Designing a minibinder for Mycobacterium tuberculosis lumazine synthase

The target is 6,7-dimethyl-8-ribityllumazine synthase from Mycobacterium tuberculosis: MKGGAGVPDLPSLDASGVRLAIVASSWHGKICDALLDGARKVAAGCGLDDPTVVRVLGAIEIPVVAQELARNHDAVVALGVVIRGQTPHFDYVCDAVTQGLTRVSLDSSTPIANGVLTTNTEEQALDRAGLPTSAEDKGAQATVAALATALTLRELRAHS

The starting design is a helical minibinder of 64 residues: DDLDLMEFLFKRGAKSDDPEMARRAKKVLAAKDPEERKKYAREFLHYAYKKSGYDVASAEQWFQ

Computed backbone of the complex, before any changes:
């Protein structure tokens, strides 16, 4: 997996048996599709060939869908793009997503990885979406985080 | 225009340690004709996606 300056190399994990879901919004769809490509590539590399994928219209819709997915999955990855000046309430949307995903995660005891890009410019979002020569792949990073956390929780739960 | 938004990626590619990536990126940056720019951008993205292990078909979304 590709790492950029200041970004740690993503570990290789064996997550066979982890039930992974991905919820991706649709605004800035080409960038969202690139995030999804990164997430799918990580999942396949960790032994998961067919994660559940659900699409929603906007980032606001992600937390309630993640809540439903958490009922029967071991990890959820949230993917989306919110760009300042292209949504009238940028700070409100970013807060709603962050607080919503955090609440879902804690309420369900399920890792909900936040791969929603929140940037000032479209160029900044492209630079984090895992395109060739981009600085980061947030979709890949969020997926590694989700799977690693699911495995950690599995281990903790096995000792209780 | 998607290619205009991607200009920074081509500039970074032109400075790549991979001479095949750099050569292709430089062709994109030097193109004056819009159809040549599109052709060279497609060639760059196809090479770069393949090099990164992504499906090359994903590159085509930027030319729709």
């Amino acid at each position: 997996m590709k790492g950029g300056a200041g970004v740690p190399d993503l570990p290789s994990l064996d997550a066979s048996g982890v039930r992974l879901a991905i919820v991706a919004s649709s605004w800035h769809g080409k960038i969202c599709d690139a995030l999804l490509d990164g997430a799918r590539k990580v999942a396949a590399g960790c032994g998961l060939d067919d994660p559940t994928v659900v699409r929603v219209l906007g980032a606001i819709e992600i937390p309630v869908v993640a809540q439903e997915l958490a009922r029967n999955h071991d990890a959820v990855v949230a993917l989306g793009v919110v760009i300042r000046g292209q949504t009238p309430h940028f700070d409100y949307v970013c807060d709603a997503v962050t607080q919503g995903l955090t609440r879902v995660s804690l309420d369900s005891s399920t890792p909900i990885a936040n791969g929603v890009l929140t940037t000032n410019t479209e160029e900044q979002a492209l630079d984090r979406a895992g395109l060739p020569t981009s600085a980061e792949d947030k979709g890949a990073q969020a997926t590694v985080a989700a799977l690693a956390t699911a495995l950690t929780l599995r281990e903790l739960r096995a000792h209780s | 225009d998607d290619l205009d938004l991607m200009e920074f990626l081509f500039k970074r590619g032109a400075k790549s340690d991979d001479p095949e990536m750099a050569r292709r990126a430089k062709k994109v940056l030097a193109a004056k004709d819009p159809e040549e720019r599109k052709k060279y951008a497609r060639e760059f993205l196809h090479y770069a996606y393949k090099k990164s292990g992504y499906d090359v078909a994903s590159a085509e979304q930027w030319f729709q």

The site on the target includes two charged helical stretches, Lys30 to Lys41 and Glu122 to Asp127, and a loop from Gly130 to Ala135. Within it, Leu126, Leu131 and Pro132 offer nonpolar surface. Every structure and binding outcome described here is computed, not measured. Each trial makes substitutions in the parent, the best binder so far.

What do L9W, R12L and G13Y do to the first helix? Leu9 rests on the target's Leu131 and Ser134, Arg12 forms a salt bridge with its Asp127, and Gly13 grazes its Thr133. The trio is predicted to impair binding severely, leaving no reliable pose. Lost charge pairing and added bulk are plausible causes.

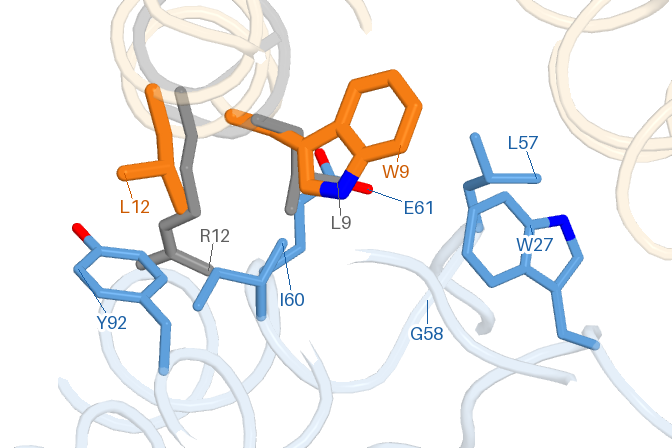
L9W and R12L near target Trp27, Ile60 and Tyr92, with the parent overlaid, old side chains in gray, new ones in orange and target residues in blue. Throughout, dashed lines are the polar contacts of just the one model drawn; the discussion ignores those that don't recur across predictions.

How about F8K, L9Y and R12Y? Phe8 lies against the target's Glu123, Leu126 and Asp127, while binder Leu9 and Arg12 hold the adjoining loop. Predicted binding falls sharply, and the binder cannot be placed with confidence. Both trials replace Leu9 and Arg12, suggesting that at least one matters.

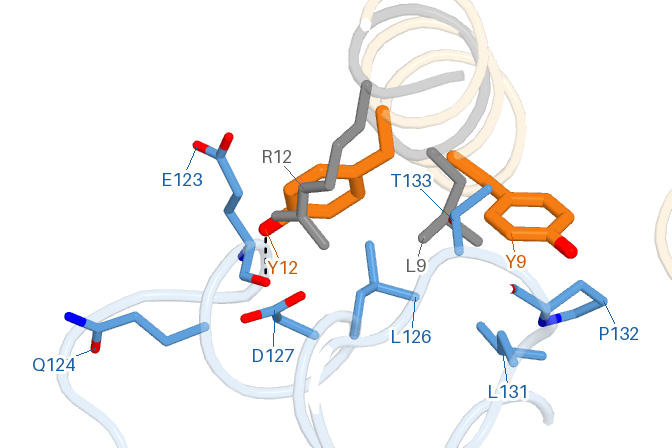
R12Y and L9Y, parent overlaid, near target Leu126, Asp127, Leu131 and Thr133.

What happens with E7R, M21E and K27R? The binder's Glu7 and Lys27 have no lasting contacts, and Met21 only brushes target Thr133. These substitutions are predicted to impair binding. The new side chains stay equally peripheral, though binder Tyr54 loses its contacts with target Asp37, Gly38 and Asp137. Nothing at the substituted positions explains why.

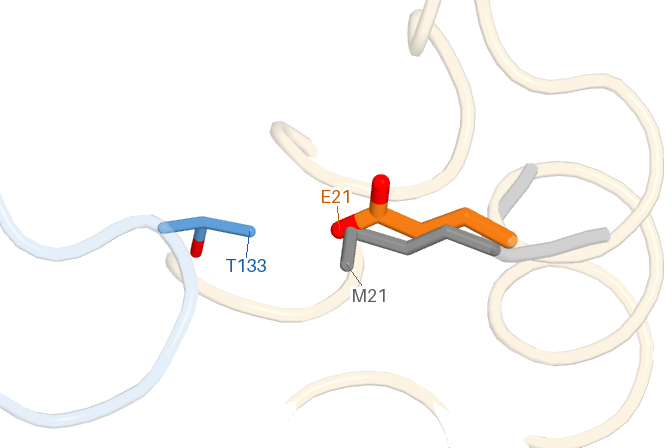
M21E beside target Thr133.

How do D2I, L5S and Q61R fare? Asp2 pairs with target Lys30, Leu5 touches target Glu122, and Gln61 makes a backbone hydrogen bond to that same lysine. Together they are predicted to improve binding greatly, and this design becomes the parent.

Ile2 now meets the target's Glu122 and Leu126, Ser5 hydrogen bonds to its Glu122, and Arg61 forms a salt bridge with its Asp37. Binder Trp62 also gains contact with target Ile31 and Ala34. Putting hydrocarbon against leucine and hydrogen bond donors against acids probably helps, though the credit cannot be divided.

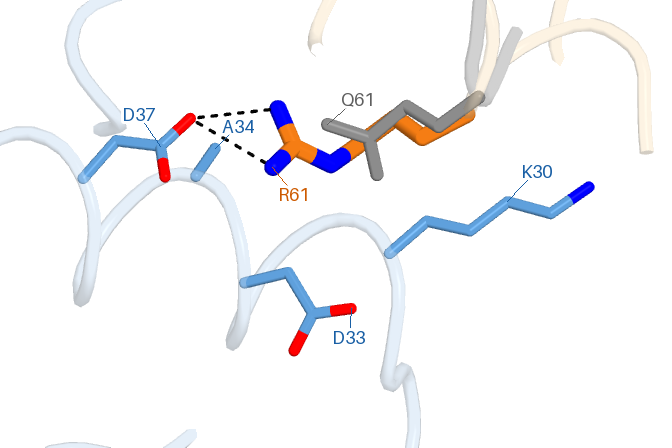
Q61R with target Lys30, Asp33, Ala34 and Asp37.

What follows from F8V, K27R and S58H? Phe8 still covers target Glu123, Leu126 and Asp127, Lys27 is off the interface, and Ser58 hydrogen bonds to target Asp37. Binding is predicted to improve, so all three carry forward. Val8 gives up target Leu126 but adds a backbone hydrogen bond to Glu123, and His58 keeps serine's bond while adding packing. The smaller valine may let the helix settle closer.

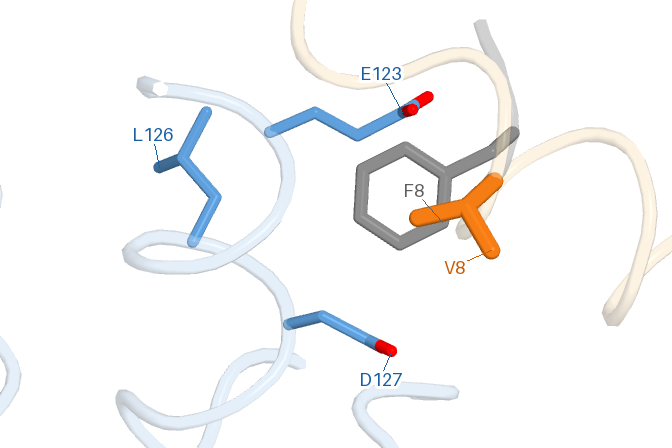
F8V with target Glu123, Leu126 and Asp127.

What about R12V, A48I and Y54L? Arg12 engages the target's Asp127 and Thr133, Ala48 touches its Pro132, and Tyr54 now lies along its Gly130 to Pro132. The set is predicted to impair binding heavily, and no dependable pose emerges. Losing Arg12 is again a suspect, but crowding at position 48 or losing the tyrosine could also contribute.

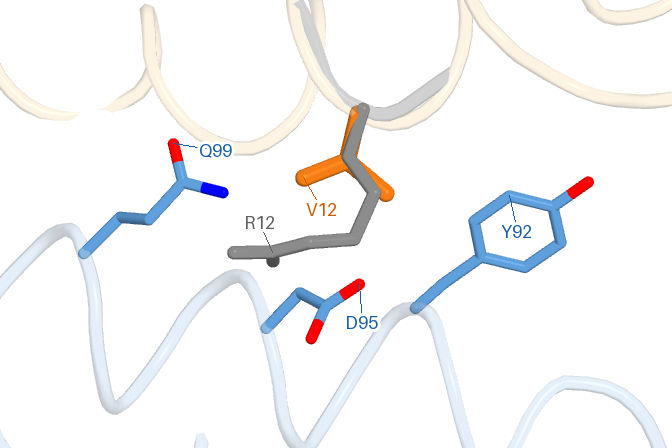
R12V, parent overlaid, near target Tyr92, Asp95 and Gln99.

Where do S5A, F44Y and S52R lead? Ser5 hydrogen bonds to target Glu122, Phe44 skims target Thr133, and Ser52 just reaches target Lys41 and Pro132. Predicted binding is essentially unchanged, and the parent stays. Ala5 keeps the packing without the hydrogen bond, and the other two remain marginal. Small size may matter more than the hydroxyl at position 5.

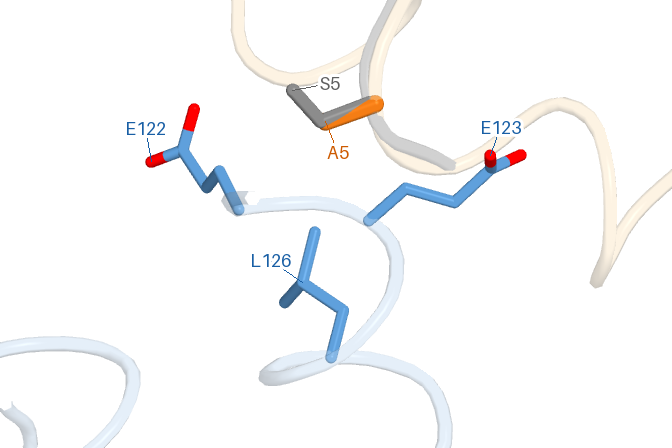
S5A with target Glu122, Glu123 and Leu126.

What if S52R comes with E7R and D55S? Ser52 sits at the interface's edge, Glu7 grazes target Glu123, and Asp55 has no regular partner. This combination is predicted to improve binding slightly and becomes the parent. Arg52 now lies against target Pro132 and hydrogen bonds to the Leu131 backbone, with a backbone bond to Lys41 as well. Since S52R brought no gain in different company, removing two acids near an acidic site may be part of the benefit.

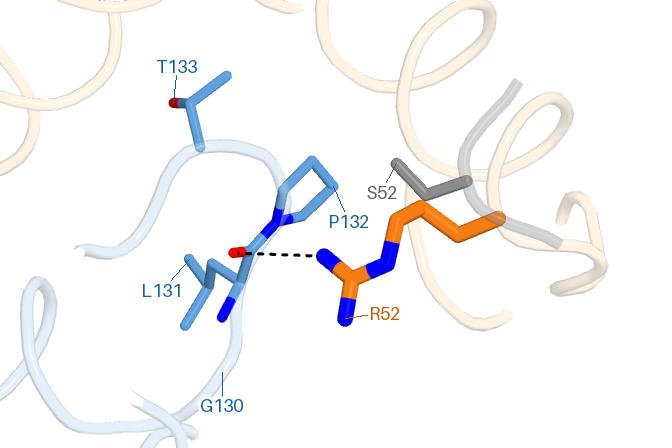
S52R beside target Gly130, Leu131, Pro132 and Thr133.

How does this parent respond to L9S, Y49L and R61K? Leu9 nestles among the target's Asp127, Leu131 and Ser134, Tyr49 covers its Pro132, and Arg61 pairs with its Asp37. A large loss of binding is predicted. Without a trustworthy pose the cause is uncertain, but smaller side chains may leave the target loop poorly covered.

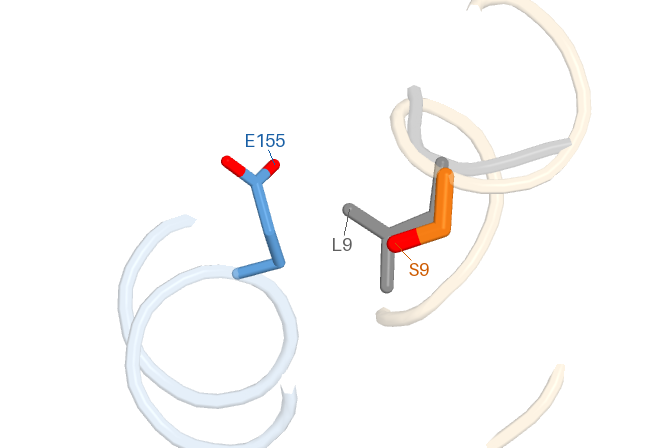
L9S, parent overlaid, near target Glu155.

What comes of I2D, V8F and R52A, the first two restoring starting residues? Ile2 touches the target's Leu126, Val8 its Glu123 and Asp127, and Arg52 its loop. The change is predicted to impair binding. Asp2 regains the salt bridge with target Lys30 but sits near the like charge of Glu122. Phe8 reaches target Leu126 again, binder Ser5 loses packing, and Ala52 lets go of the loop. Repulsion and a looser fit could both play a part.

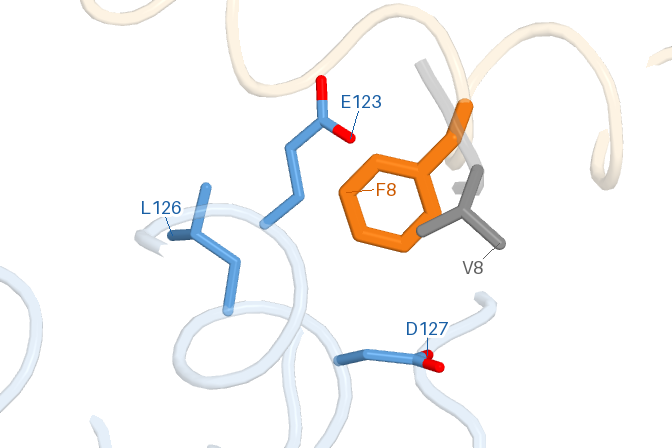
V8F with target Glu123, Leu126 and Asp127.

What is the effect of D1R, R7K and Y54I? Asp1 is free of the target, Arg7 brushes its Glu123, and Tyr54 now leans on its Lys41. Binding is predicted to be much impaired. Arg1 and Lys7 stay peripheral, Ile54 has no stable contact, and binder Arg52 moves near the positive charge of target Lys2. The tyrosine may help position this part of the binder.

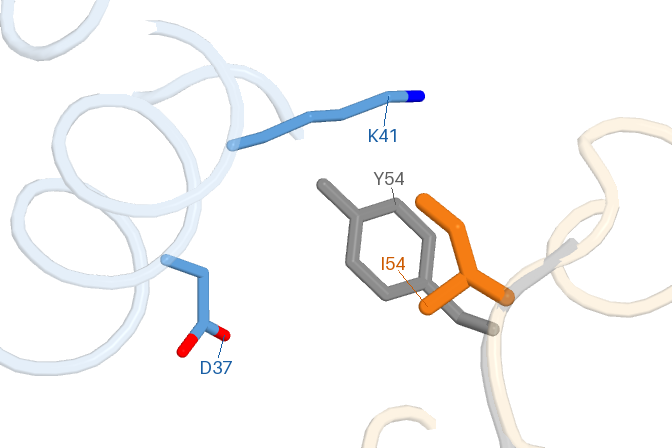
Y54I with target Asp37 and Lys41.

And M6L, Y54Q and W62R? Met6 touches the target's Leu126 and Leu131, Tyr54 meets its Lys41, and Trp62 spans both leucines plus its Lys30, Ile31 and Ala34. These substitutions are predicted to impair binding severely. The binder shifts, Leu6 meets target Glu123 instead, and neither Gln54 nor Arg62 holds a contact. A charged arginine is probably a poor replacement for a broad ring on this largely nonpolar patch.

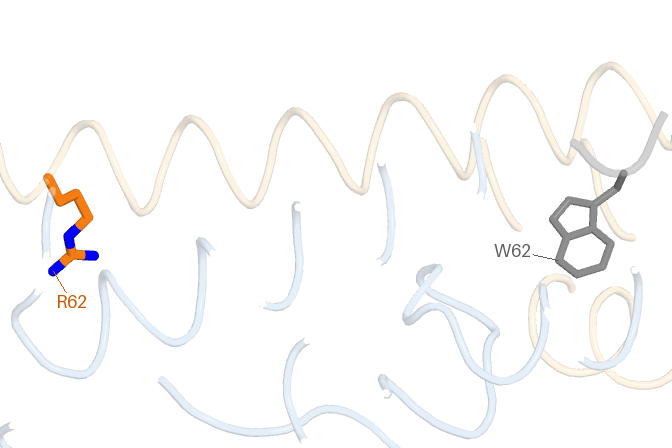
W62R, parent overlaid, with no target residue close enough to draw.

What do V8R, R61Q and Q64D bring? Val8 sits on the target's Glu123 and Asp127, Arg61 bridges to its Asp37, and Gln64 makes a backbone hydrogen bond to its Lys30. Predicted binding drops steeply. Arg8 and Asp64 form salt bridges with target Glu123 and Lys30 respectively, but Gln61 keeps only a backbone bond, and binder Leu9 and Trp62 lose some packing. New charge pairs apparently do not make up for what is disturbed.

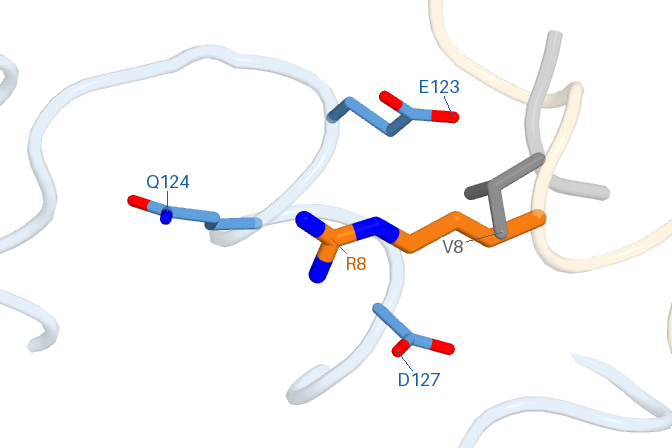
V8R with target Glu123, Gln124 and Asp127.

How do S5L, L9F and Y54K compare with the parent? Ser5 bonds to the target's Glu122, Leu9 fits beside its Leu131, and Tyr54 rests on its Lys41. The substitutions are predicted to impair binding strongly. Leu5 loses the hydrogen bond, Phe9 spreads onto target Leu126, and binder Val8 loses its contacts. Lys54 pairs with target Asp137 but lies close to the positive Lys41. The larger residues may pry up the first helix, with repulsion adding to the cost.

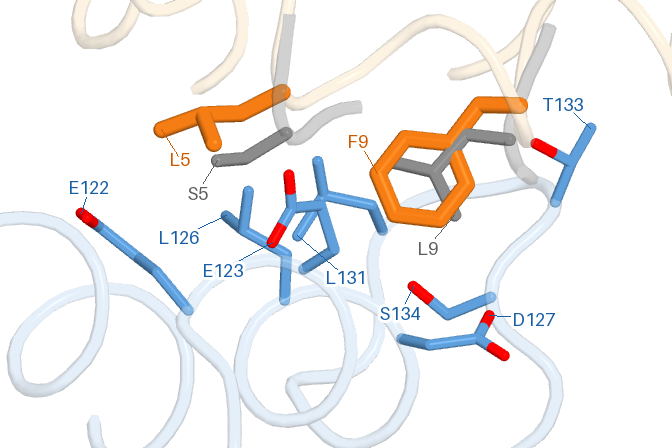
L9F and S5L with target Glu122, Glu123, Leu126, Asp127 and Leu131.

What happens with Y40A, R52Q and F63L? The binder's Tyr40 and Phe63 lie outside the interface, while Arg52 holds target Leu131 and Pro132. Predicted binding stays about level, so the parent is kept. Gln52 still covers the proline and bonds to the backbone of target Gly130, suggesting that a long polar side chain can serve here without a charge.

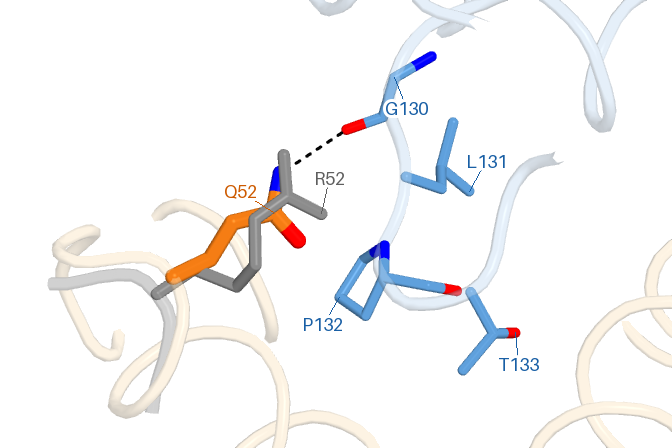
R52Q beside target Gly130, Leu131, Pro132 and Thr133.

Where do I2Y, Y54P and W62V take the design? Ile2 lies on the target's Leu126, Tyr54 on its Lys41, and Trp62 across the patch around its Ile31 and Leu131. The three are predicted to impair binding greatly, and the binder finds no convincing position. Valine probably cannot fill the tryptophan's space, while proline may distort the binder's loop, but their effects cannot be separated from that of Tyr2.

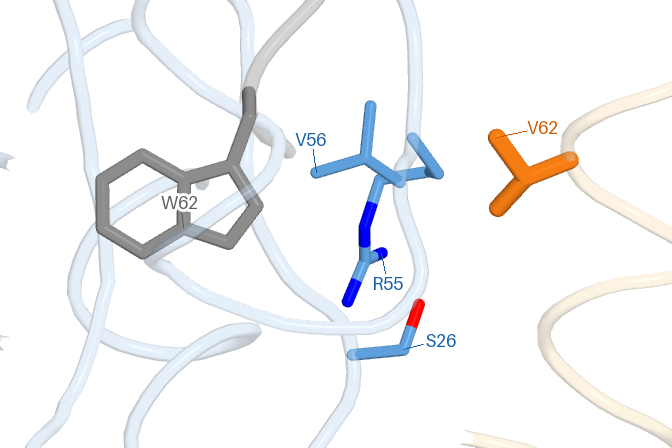
W62V, parent overlaid, near target Ser26, Arg55 and Val56.

What if R52Q is joined by I2N and R61N? Arg52 contacts the target's loop, Ile2 its Leu126, and Arg61 its Lys30, Asp33 and Asp37. This set is predicted to impair binding. Asn2 trades packing for a hydrogen bond to target Glu122, and Asn61 retains only the backbone bond to target Lys30. Gln52 behaves as before, so the two asparagines are the likelier cause.

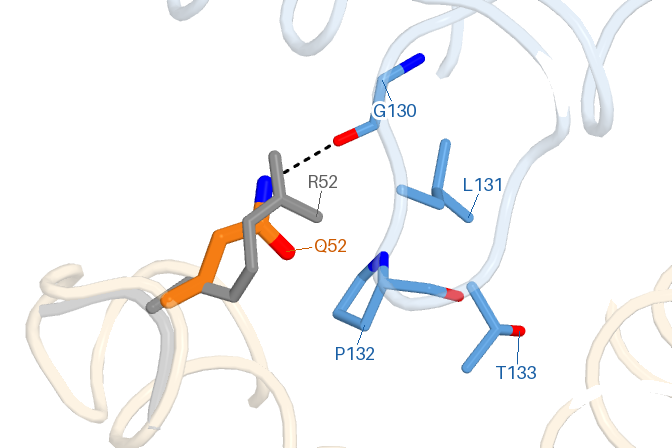
R52Q with target Gly130, Leu131, Pro132 and Thr133.

The best design overall carries D2I, L5S, E7R, F8V, K27R, S52R, D55S, S58H and Q61R. It is predicted to bind far better than the starting design, and its interface is modelled with confidence.

Its sequence is: DILDSMRVLFKRGAKSDDPEMARRAKRVLAAKDPEERKKYAREFLHYAYKKRGYSVAHAERWFQ

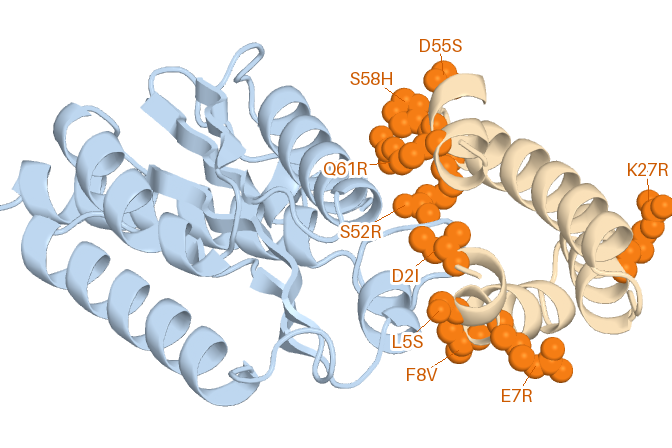
The whole final complex, with the target in pale blue, the binder in pale orange and the side chains that differ from the start as orange spheres.

For this target, the predictions favor a binder with a nonpolar center and a polar rim. The binder's Ile2, Met6, Leu9 and broad Trp62 together cover the target's Leu126 and Leu131, while binder Ala48 and Tyr49 rest on target Pro132. At the rim, Arg12 and Arg61 pair with target Asp127 and Asp37 respectively. Compact side chains seem to suit binder positions 5 and 8, which face the target's acidic helix, and either arginine or glutamine at 52 can reach the backbone of its loop. Tyrosine is favored at 54, since every set that replaces it is predicted to bind much less well.

The predictions argue against replacing Leu9, Arg12, Arg61 or Trp62, adding bulk at 5 or 8, or putting a short polar residue at 2. They also give little reason to trade close packing for an extra salt bridge. Because the substitutions always come in threes, each of these preferences is an inference from combinations.